Our target is a fungal thioesterase domain-containing protein.

Here is its sequence: MASDTGKTAEHAHIEQIMQSRVLKNGIYKFLLSDVHITSASKGEVVARLLLSENHINSQGGIHGSVSATIVDWIGGMAIASWDFRNGTGVSVDIHVTYQSSAKVGEEVEIEGVAERVGGNLAFTKVGIYKVEDGKRGRIVATGTHTKFVKGTEPKKVETSTR

And here is the minibinder we start from: SLGSVDDVTPNHRVLVAEETEGGYVVRVVAREDRDDDDRPVFRAYGIVYRESDLGEVVDEYWVDVPFDKATLRADARAVAARVFEELQ

Computed backbone of the complex, before any changes:
């Protein structure tokens, strides 16, 4: 759990979801196996991904579908980090604005933020940034991802003494 | 690997109990929060794993417990016990 590495409990939870569910899906496995989660807190996940041949279009830059898959994926991770839910429901819409490119051998930093997690809908924002000199640099893409989350929330219980 | 209860804050969740029963492991993670009346609480999340495969999250529960660090571990163990009842 979180205490062994200095990671937050949210960070540990997201890493577990990556291994137990996300990376068992063929599309995510192909595109996201080299993702490193760098931090997580309530409703916020930050990750880094080194771009390789799997991520590149015919012009040598990050494929638009890769950016869209990242927006799709990290929205769910941000929602899971909100309250430790495991399942995060189904997508209602995904919007991506492609702003610049990144190439093989370059690294991107990805930030997903859950702006609101309600009983039915969750709203997330995503930023994809080129890493420049080890730091968050120029925007590669931005996105939003709205999910239908009804029934995915942790179940409330009442404490009792038995 | 339990965390210190002194490290529980609004932005930092801490593992405060871990119990095993009936083929399941329940890990209780707590953070500072506020209830519906805007009073401070510890919000405890009971995350359920299979003992045979600690990589598999089976279910998740939550409950607010008193905002009292002196009782938090005992309250967290009670949360785990309650979660095991839900798994029956």
């Amino acid at each position: 759990m979180a205490s062994d590495t200095g990671k937050t409990a949210e960070h540990a939870h997201i890493e577990q979801i990556m291994q137990s569910r996300v990376l068992k899906n063929g599309i995510y496995k192909f595109l996201l196996s080299d993702v490193h989660i760098t931090s997580a807190s309530k409703g916020e996940v930050v990750a880094r991904l080194l771009l390789s041949e799997n991520h590149i279009n015919s012009q040598g830059g990050i494929h638009g579908s890769v950016s869209a898959t990242i927006v799709d994926w990290i929205g769910g991770m941000a929602i899971a980090s909100w309250d430790f839910r495991n399942g995060t429901g189904v997508s209602v819409d995904i919007h991506v604005t492609y702003q610049s490119s990144a190439k093989v051998g370059e690294e991107v930093e990805i930030e997903g933020v859950a702006e609101r997690v309600g009983g039915n809908l969750a709203f997330t924002k995503v930023g994809i940034y080129k890493v420049e000199d080890g730091k968050r640099g120029r925007i590669v893409a931005t996105g939003t991802h709205t999910k239908f989350v009804k029934g995915t929330e942790p179940k409330k219980v009442e404490t009792s003494t038995r | 690997s339990l965390g210190s209860v002194d490290d529980v804050t609004p932005n930092h969740r801490v593992l405060v109990a871990e119990e095993t029963e009936g083929g399941y492991v329940v890990r209780v993670v707590a953070r500072e929060d506020r209830d519906d009346d805007d009073r401070p609480v510890f919000r405890a999340y009971g995350i359920v794993y299979r003992e045979s495969d600690l990589g598999e999250v089976v279910d998740e529960y939550w409950v607010d417990v008193p905002f009292d660090k002196a009782t938090l571990r005992a309250d967290a163990r009670a949360v785990a016990a309650r979660v095991f009842e839900e798994l029956q």

Nothing is measured in a lab: the structures are computed, and so is the effect of every mutation.

In the prediction, our first design, V29M+Y45V+W62V, appears to leave the binder worse at binding the target. In the starting binder, Val29 and Tyr45 both lie against the target's Phe84, while Trp62, on strand 4, pairs its backbone with the target's Lys155 and Val157. The variant cannot be placed reliably. Trimming those aromatic rings may be the cost, but we cannot separate the three mutations.

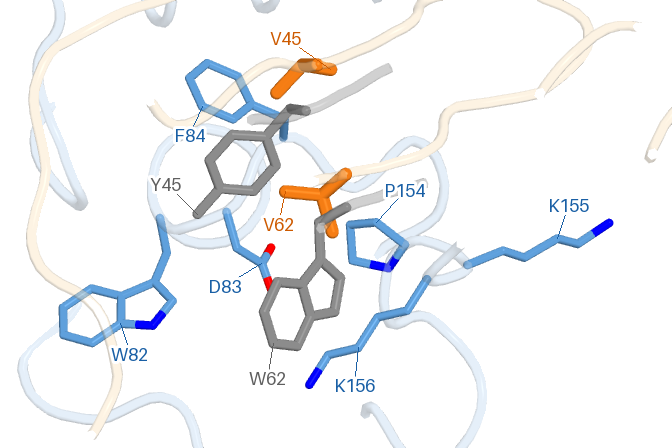
W62V and Y45V near the target's Phe84 and Pro154, with old side chains in gray, new ones in orange and target residues in blue. In every panel, a dashed line is a polar contact in that particular model; the text counts only contacts that most of the models share.

Predicted binding after Y61K is, tentatively, reduced. The binder's Tyr61, on strand 4, rests against the target's Lys155 and Val157, and with lysine there the placement becomes uncertain. Plausibly we lose a flat packing surface and bring a positive charge up to another one. We keep the starting design.

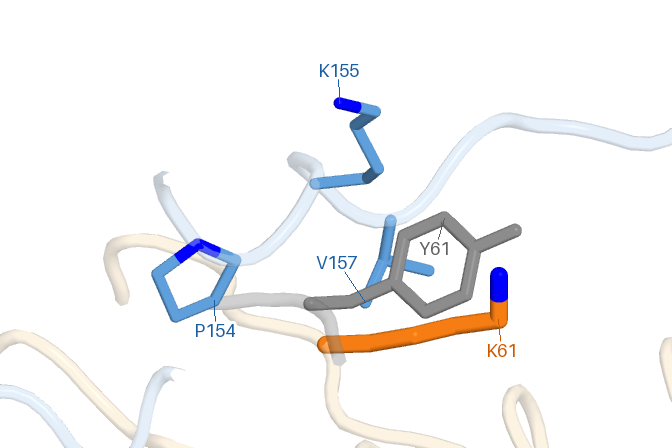
Y61K beside the target's Pro154, Lys155 and Val157.

What D33E+V63A+R82A does to computed binding is improve it. On strand 2, the binder's Asp33 only grazes the target's Lys42, whereas glutamate, one carbon longer, forms a salt bridge with it. Both new alanines still touch the target's Val157, although position 63 loses the target's Thr159 and position 82 loses a hydrogen bond to the backbone of its Glu158. The salt bridge is a tempting explanation, but the gain belongs to the set, and we carry all three mutations forward.

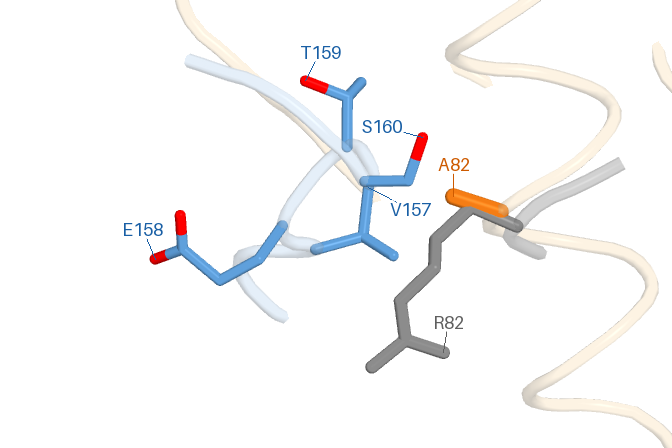
R82A with the target's Val157, Glu158 and Thr159.

Set against this new best design, Y45W+D59Y+Y61E is predicted to underperform by a wide margin. The mutations alter the binder's ring on the target's Phe84, remove its salt bridge from Asp59 to the target's Lys155, and replace its ring on the target's Val157 with an acid. No dependable complex emerges, so any of them could be responsible.

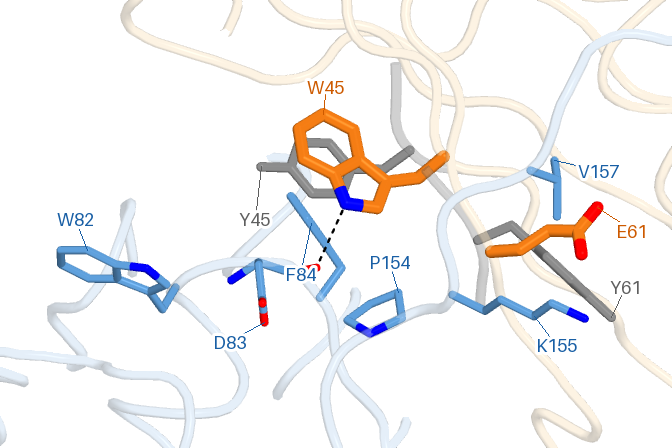
Y45W and Y61E with the target's Phe84, Lys155 and Val157.

With E33M+E60D+A82V, the modelled grip on the target is looser than that of the best design so far. Methionine gives up the salt bridge to the target's Lys42. The shorter Asp60 keeps its hydrogen bonds but stops packing against the target's Asn86, and Val82 adds a contact with the target's Thr159. The binder also shifts as a whole, making it hard to blame any one mutation.

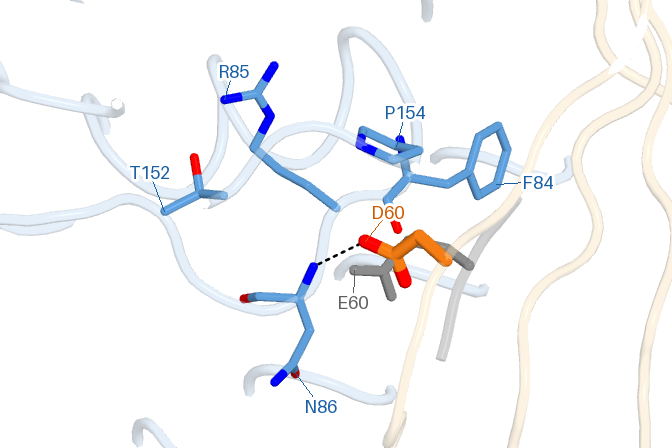
E60D among the target's Arg85, Asn86 and Pro154.

The V79L design is expected to bind far less strongly than the best design so far. Val79, on the binder's helix, sits against the target's Thr159, and with leucine we get no trustworthy arrangement. Perhaps there is no room for a longer side chain, though that contact alone does not explain so large a loss.

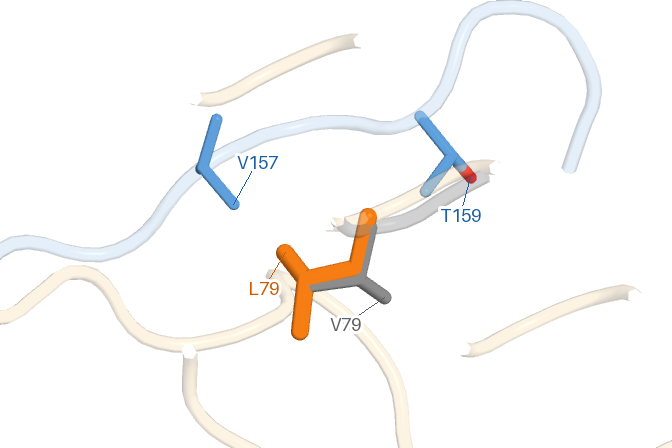
V79L laid onto the earlier design's pose, by the target's Val157 and Thr159.

As modelled, Y49L appears to leave the binder no better or worse at binding. Tyr49, on strand 3, leans on the target's Gln16 and hydrogen bonds to it. Leucine has no hydroxyl and hardly reaches that residue, so the interaction seems dispensable. With nothing gained, we keep the tyrosine.

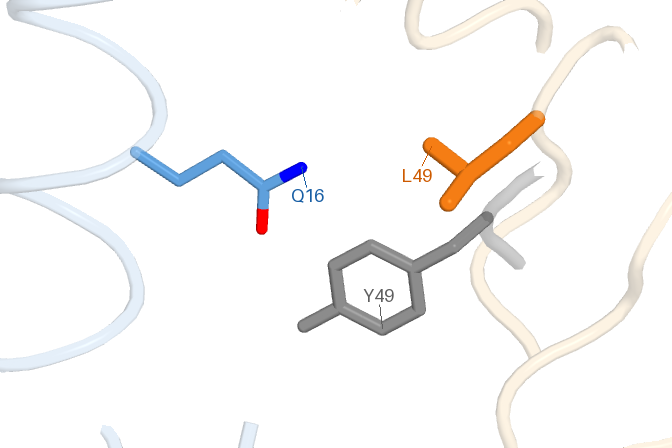
Y49L next to the target's Gln16.

Computed binding after R27S is, tentatively, unchanged. In the best design so far, Arg27 on strand 2 only brushes the target's Gln16, and serine makes no lasting contact. There is apparently little to lose here, and the arginine stays.

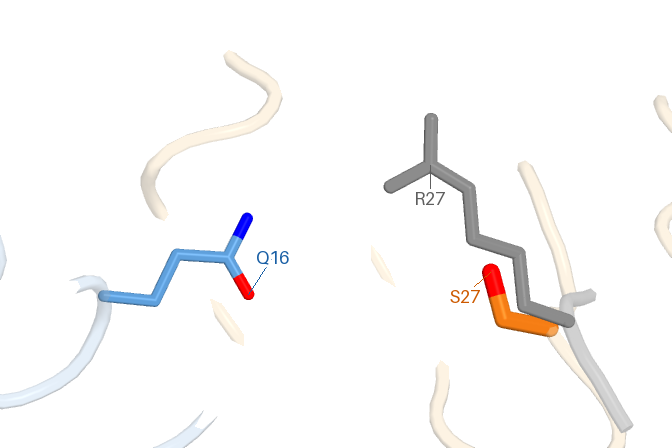
R27S with the target's Gln16.

What R13M+E60D+W62E does to predicted binding is reduce it sharply. The binder's Arg13 at this stage just skims the target's Ala9 and Glu10, but Glu60 and Trp62 pair strand 4 with the target's backbone and both press on its Pro154. The variant finds no convincing position. Swapping a broad ring for a small acid is a plausible cause, though this design does not isolate it.

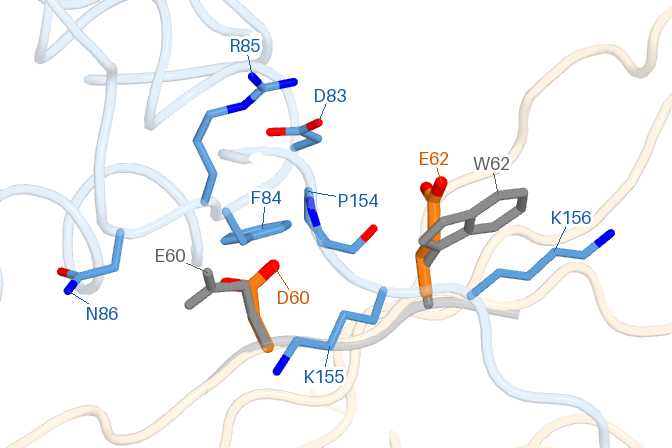
E60D and W62E laid onto the earlier design's pose, near the target's Asn86, Pro154 and Lys155.

Next is I47L, which is predicted to outperform the best design so far by a large margin. On strand 3, isoleucine and leucine both lie against the target's Phe84; they are the same size and differ in where they branch. Elsewhere, the binder's Val57 gains a backbone hydrogen bond to the target's Gln16, and Trp62 settles against the target's Lys155. Meanwhile the binder's Tyr49 stops packing on Gln16, and Glu60 loses its hydrogen bond to the target's Asn86. Leucine's shape may let the whole sheet seat better. We carry it forward.

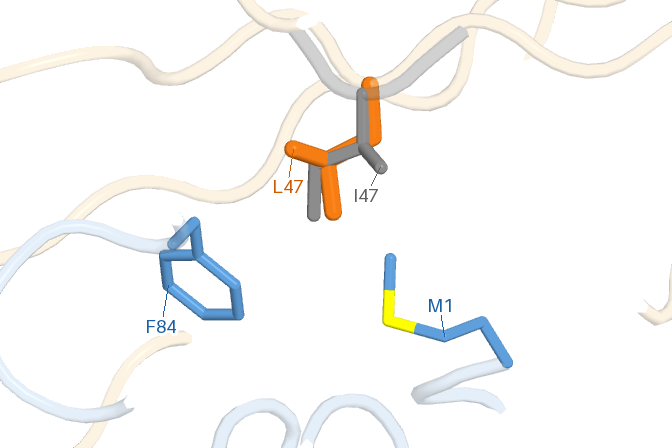
I47L with the target's Met1 and Phe84.

With S1N added, the computed grip is looser than before. Neither serine nor asparagine at the binder's N-terminus stays in touch with the target, so the contacts do not explain this result. We keep the serine.

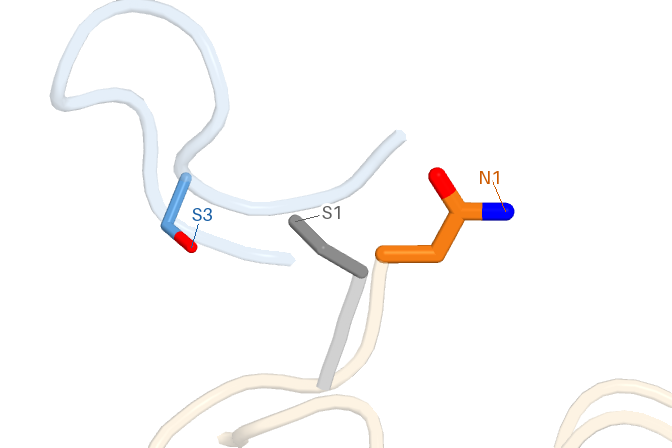
S1N with the target's Ser3.

The Y45K design is predicted to bind much less strongly than the best design so far. Tyr45, on strand 3, covers the target's Asp83 and Phe84, while lysine holds on to neither, despite the aspartate's opposite charge. The binder moves, picking up some new contacts, but its Arg13 comes away from the target's Glu10 and Phe84. This suggests that the ring helps set how the binder sits.

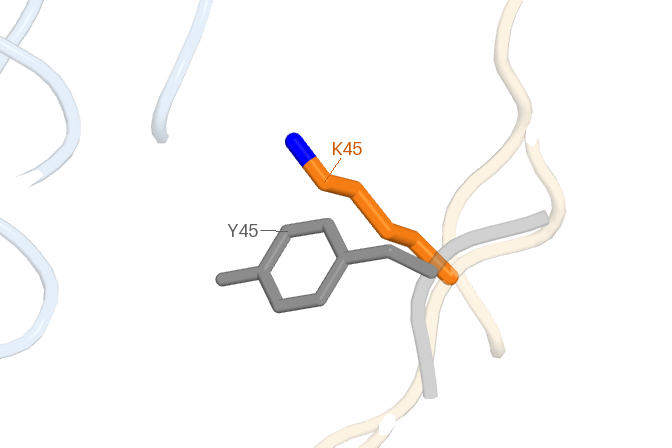
Y45K, with the old binder laid onto the new pose and no target residue near enough to draw.

In the prediction, E33R appears to leave the binder far worse at binding. Glu33 forms a salt bridge with the target's Lys42, whereas arginine, carrying the same charge as lysine, finds no stable partner. The binder's nearby Arg31 also loses its salt bridge to the target's Glu10 and its hydrogen bond to the target's Trp82 backbone. This single mutation supports an acid at position 33, although reversing a charge is a harsher test than removing it.

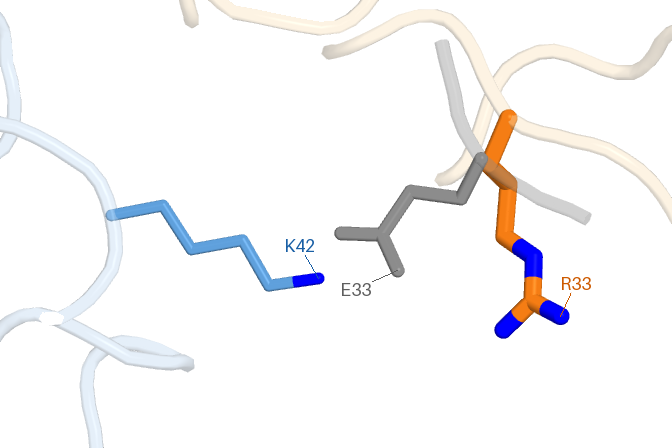
E33R beside the target's Lys42.

Predicted binding after Y45Q is, tentatively, much reduced. Glutamine is neutral and can hydrogen bond, but it has no aromatic face to lay on the target's Asp83 and Phe84, and the complex is no longer well defined. So the trouble with lysine here is probably more than its charge.

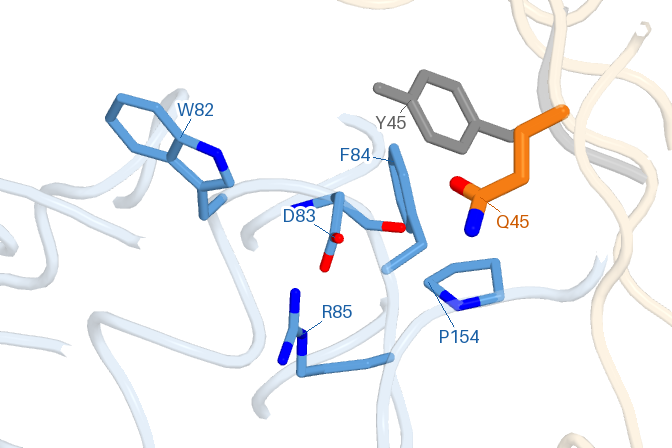
Y45Q laid onto the earlier design's pose, near the target's Asp83 and Phe84.

What R13A does to modelled binding, relative to the best design so far, is improve it greatly. That may surprise you, because this loop arginine now has a salt bridge to the target's Glu10 and a hydrogen bond to its Trp82 backbone. Alanine gives those up, still touches the target's Phe84, and uses its own backbone to hydrogen bond with the target's Ala9 and Glu10. The binder's Asn11, Arg31 and Glu60 also gain hydrogen bonds to the target's backbone, at Lys42, Ser81 and Asn86 respectively. A small side chain seems to let the loop draw closer, and we carry it forward.

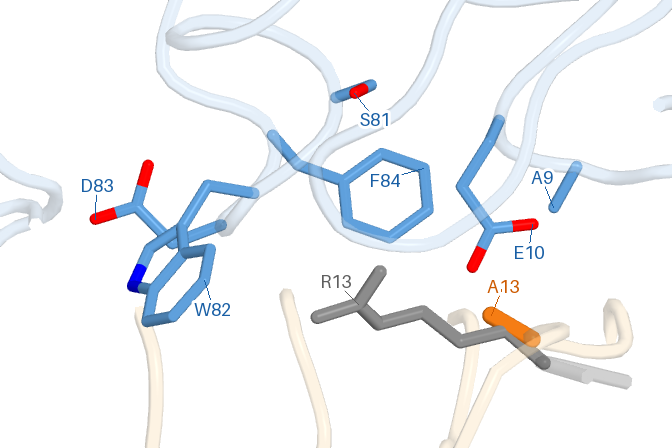
R13A among the target's Ala9, Glu10, Trp82 and Phe84.

Set against that design, Y45F is predicted to roughly match it. Phenylalanine covers the target's Asp83 and Phe84 as tyrosine does, although the binder's Val57 loses a backbone hydrogen bond to the target's Asn86. Taken with lysine and glutamine, this suggests that the ring matters and the hydroxyl adds little. Valine and tryptophan appear only alongside other mutations, in designs that fare worse, so the size limits remain uncertain. Tyrosine stays.

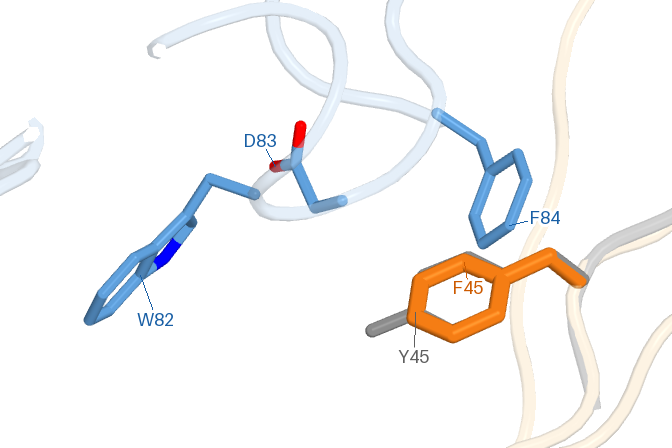
Y45F with the target's Trp82, Asp83 and Phe84.

The best design overall is therefore R13A+D33E+I47L+V63A+R82A. Its interface is predicted with confidence, and it is expected to bind far better than the starting design.

Here is its sequence: SLGSVDDVTPNHAVLVAEETEGGYVVRVVAREERDDDDRPVFRAYGLVYRESDLGEVVDEYWADVPFDKATLRADARAVAAAVFEELQ

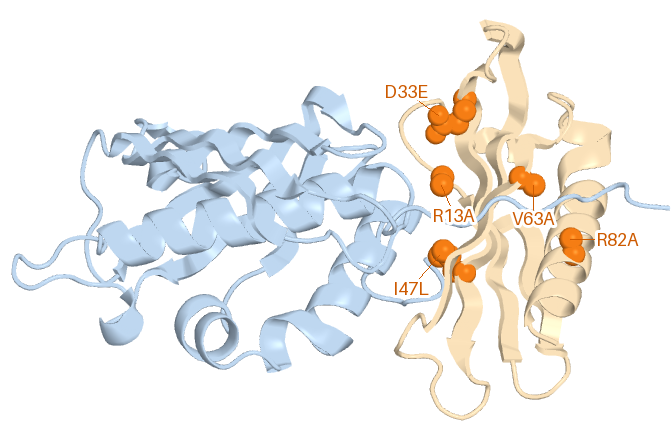
The whole final complex, with the target in pale blue, the binder in pale orange and the side chains that differ from the start as orange spheres.

So what does this target want from a binder? The predictions favor a well-fitted hydrophobic patch around the target's Phe84, built from the binder's Val29, a leucine at 47, and tyrosine or phenylalanine at 45. Beside that patch they favor a small residue, alanine, at 13, where the loop's backbone can do the hydrogen bonding. They also favor glutamate at 33 opposite the target's Lys42, in a design where the binder's Arg31 meets the target's Glu10.

Along strand 4, the favored designs keep Asp59, Glu60, Tyr61 and Trp62, combining a salt bridge, backbone pairing and aromatic packing against the target's stretch from Pro154 to Val157. Of those binder residues, only Tyr61 is tested alone. Alanines suffice at binder positions 63 and 82, and positions 27 and 49 tolerate the replacements we have seen.

The predictions argue against lysine or glutamine in place of the ring at 45, a positive charge at 33 or 61 where the binder faces a target lysine, leucine at 79 and, for no evident reason, asparagine at 1. Above all they seem to favor close fit, even when that means giving up a side chain that makes a salt bridge.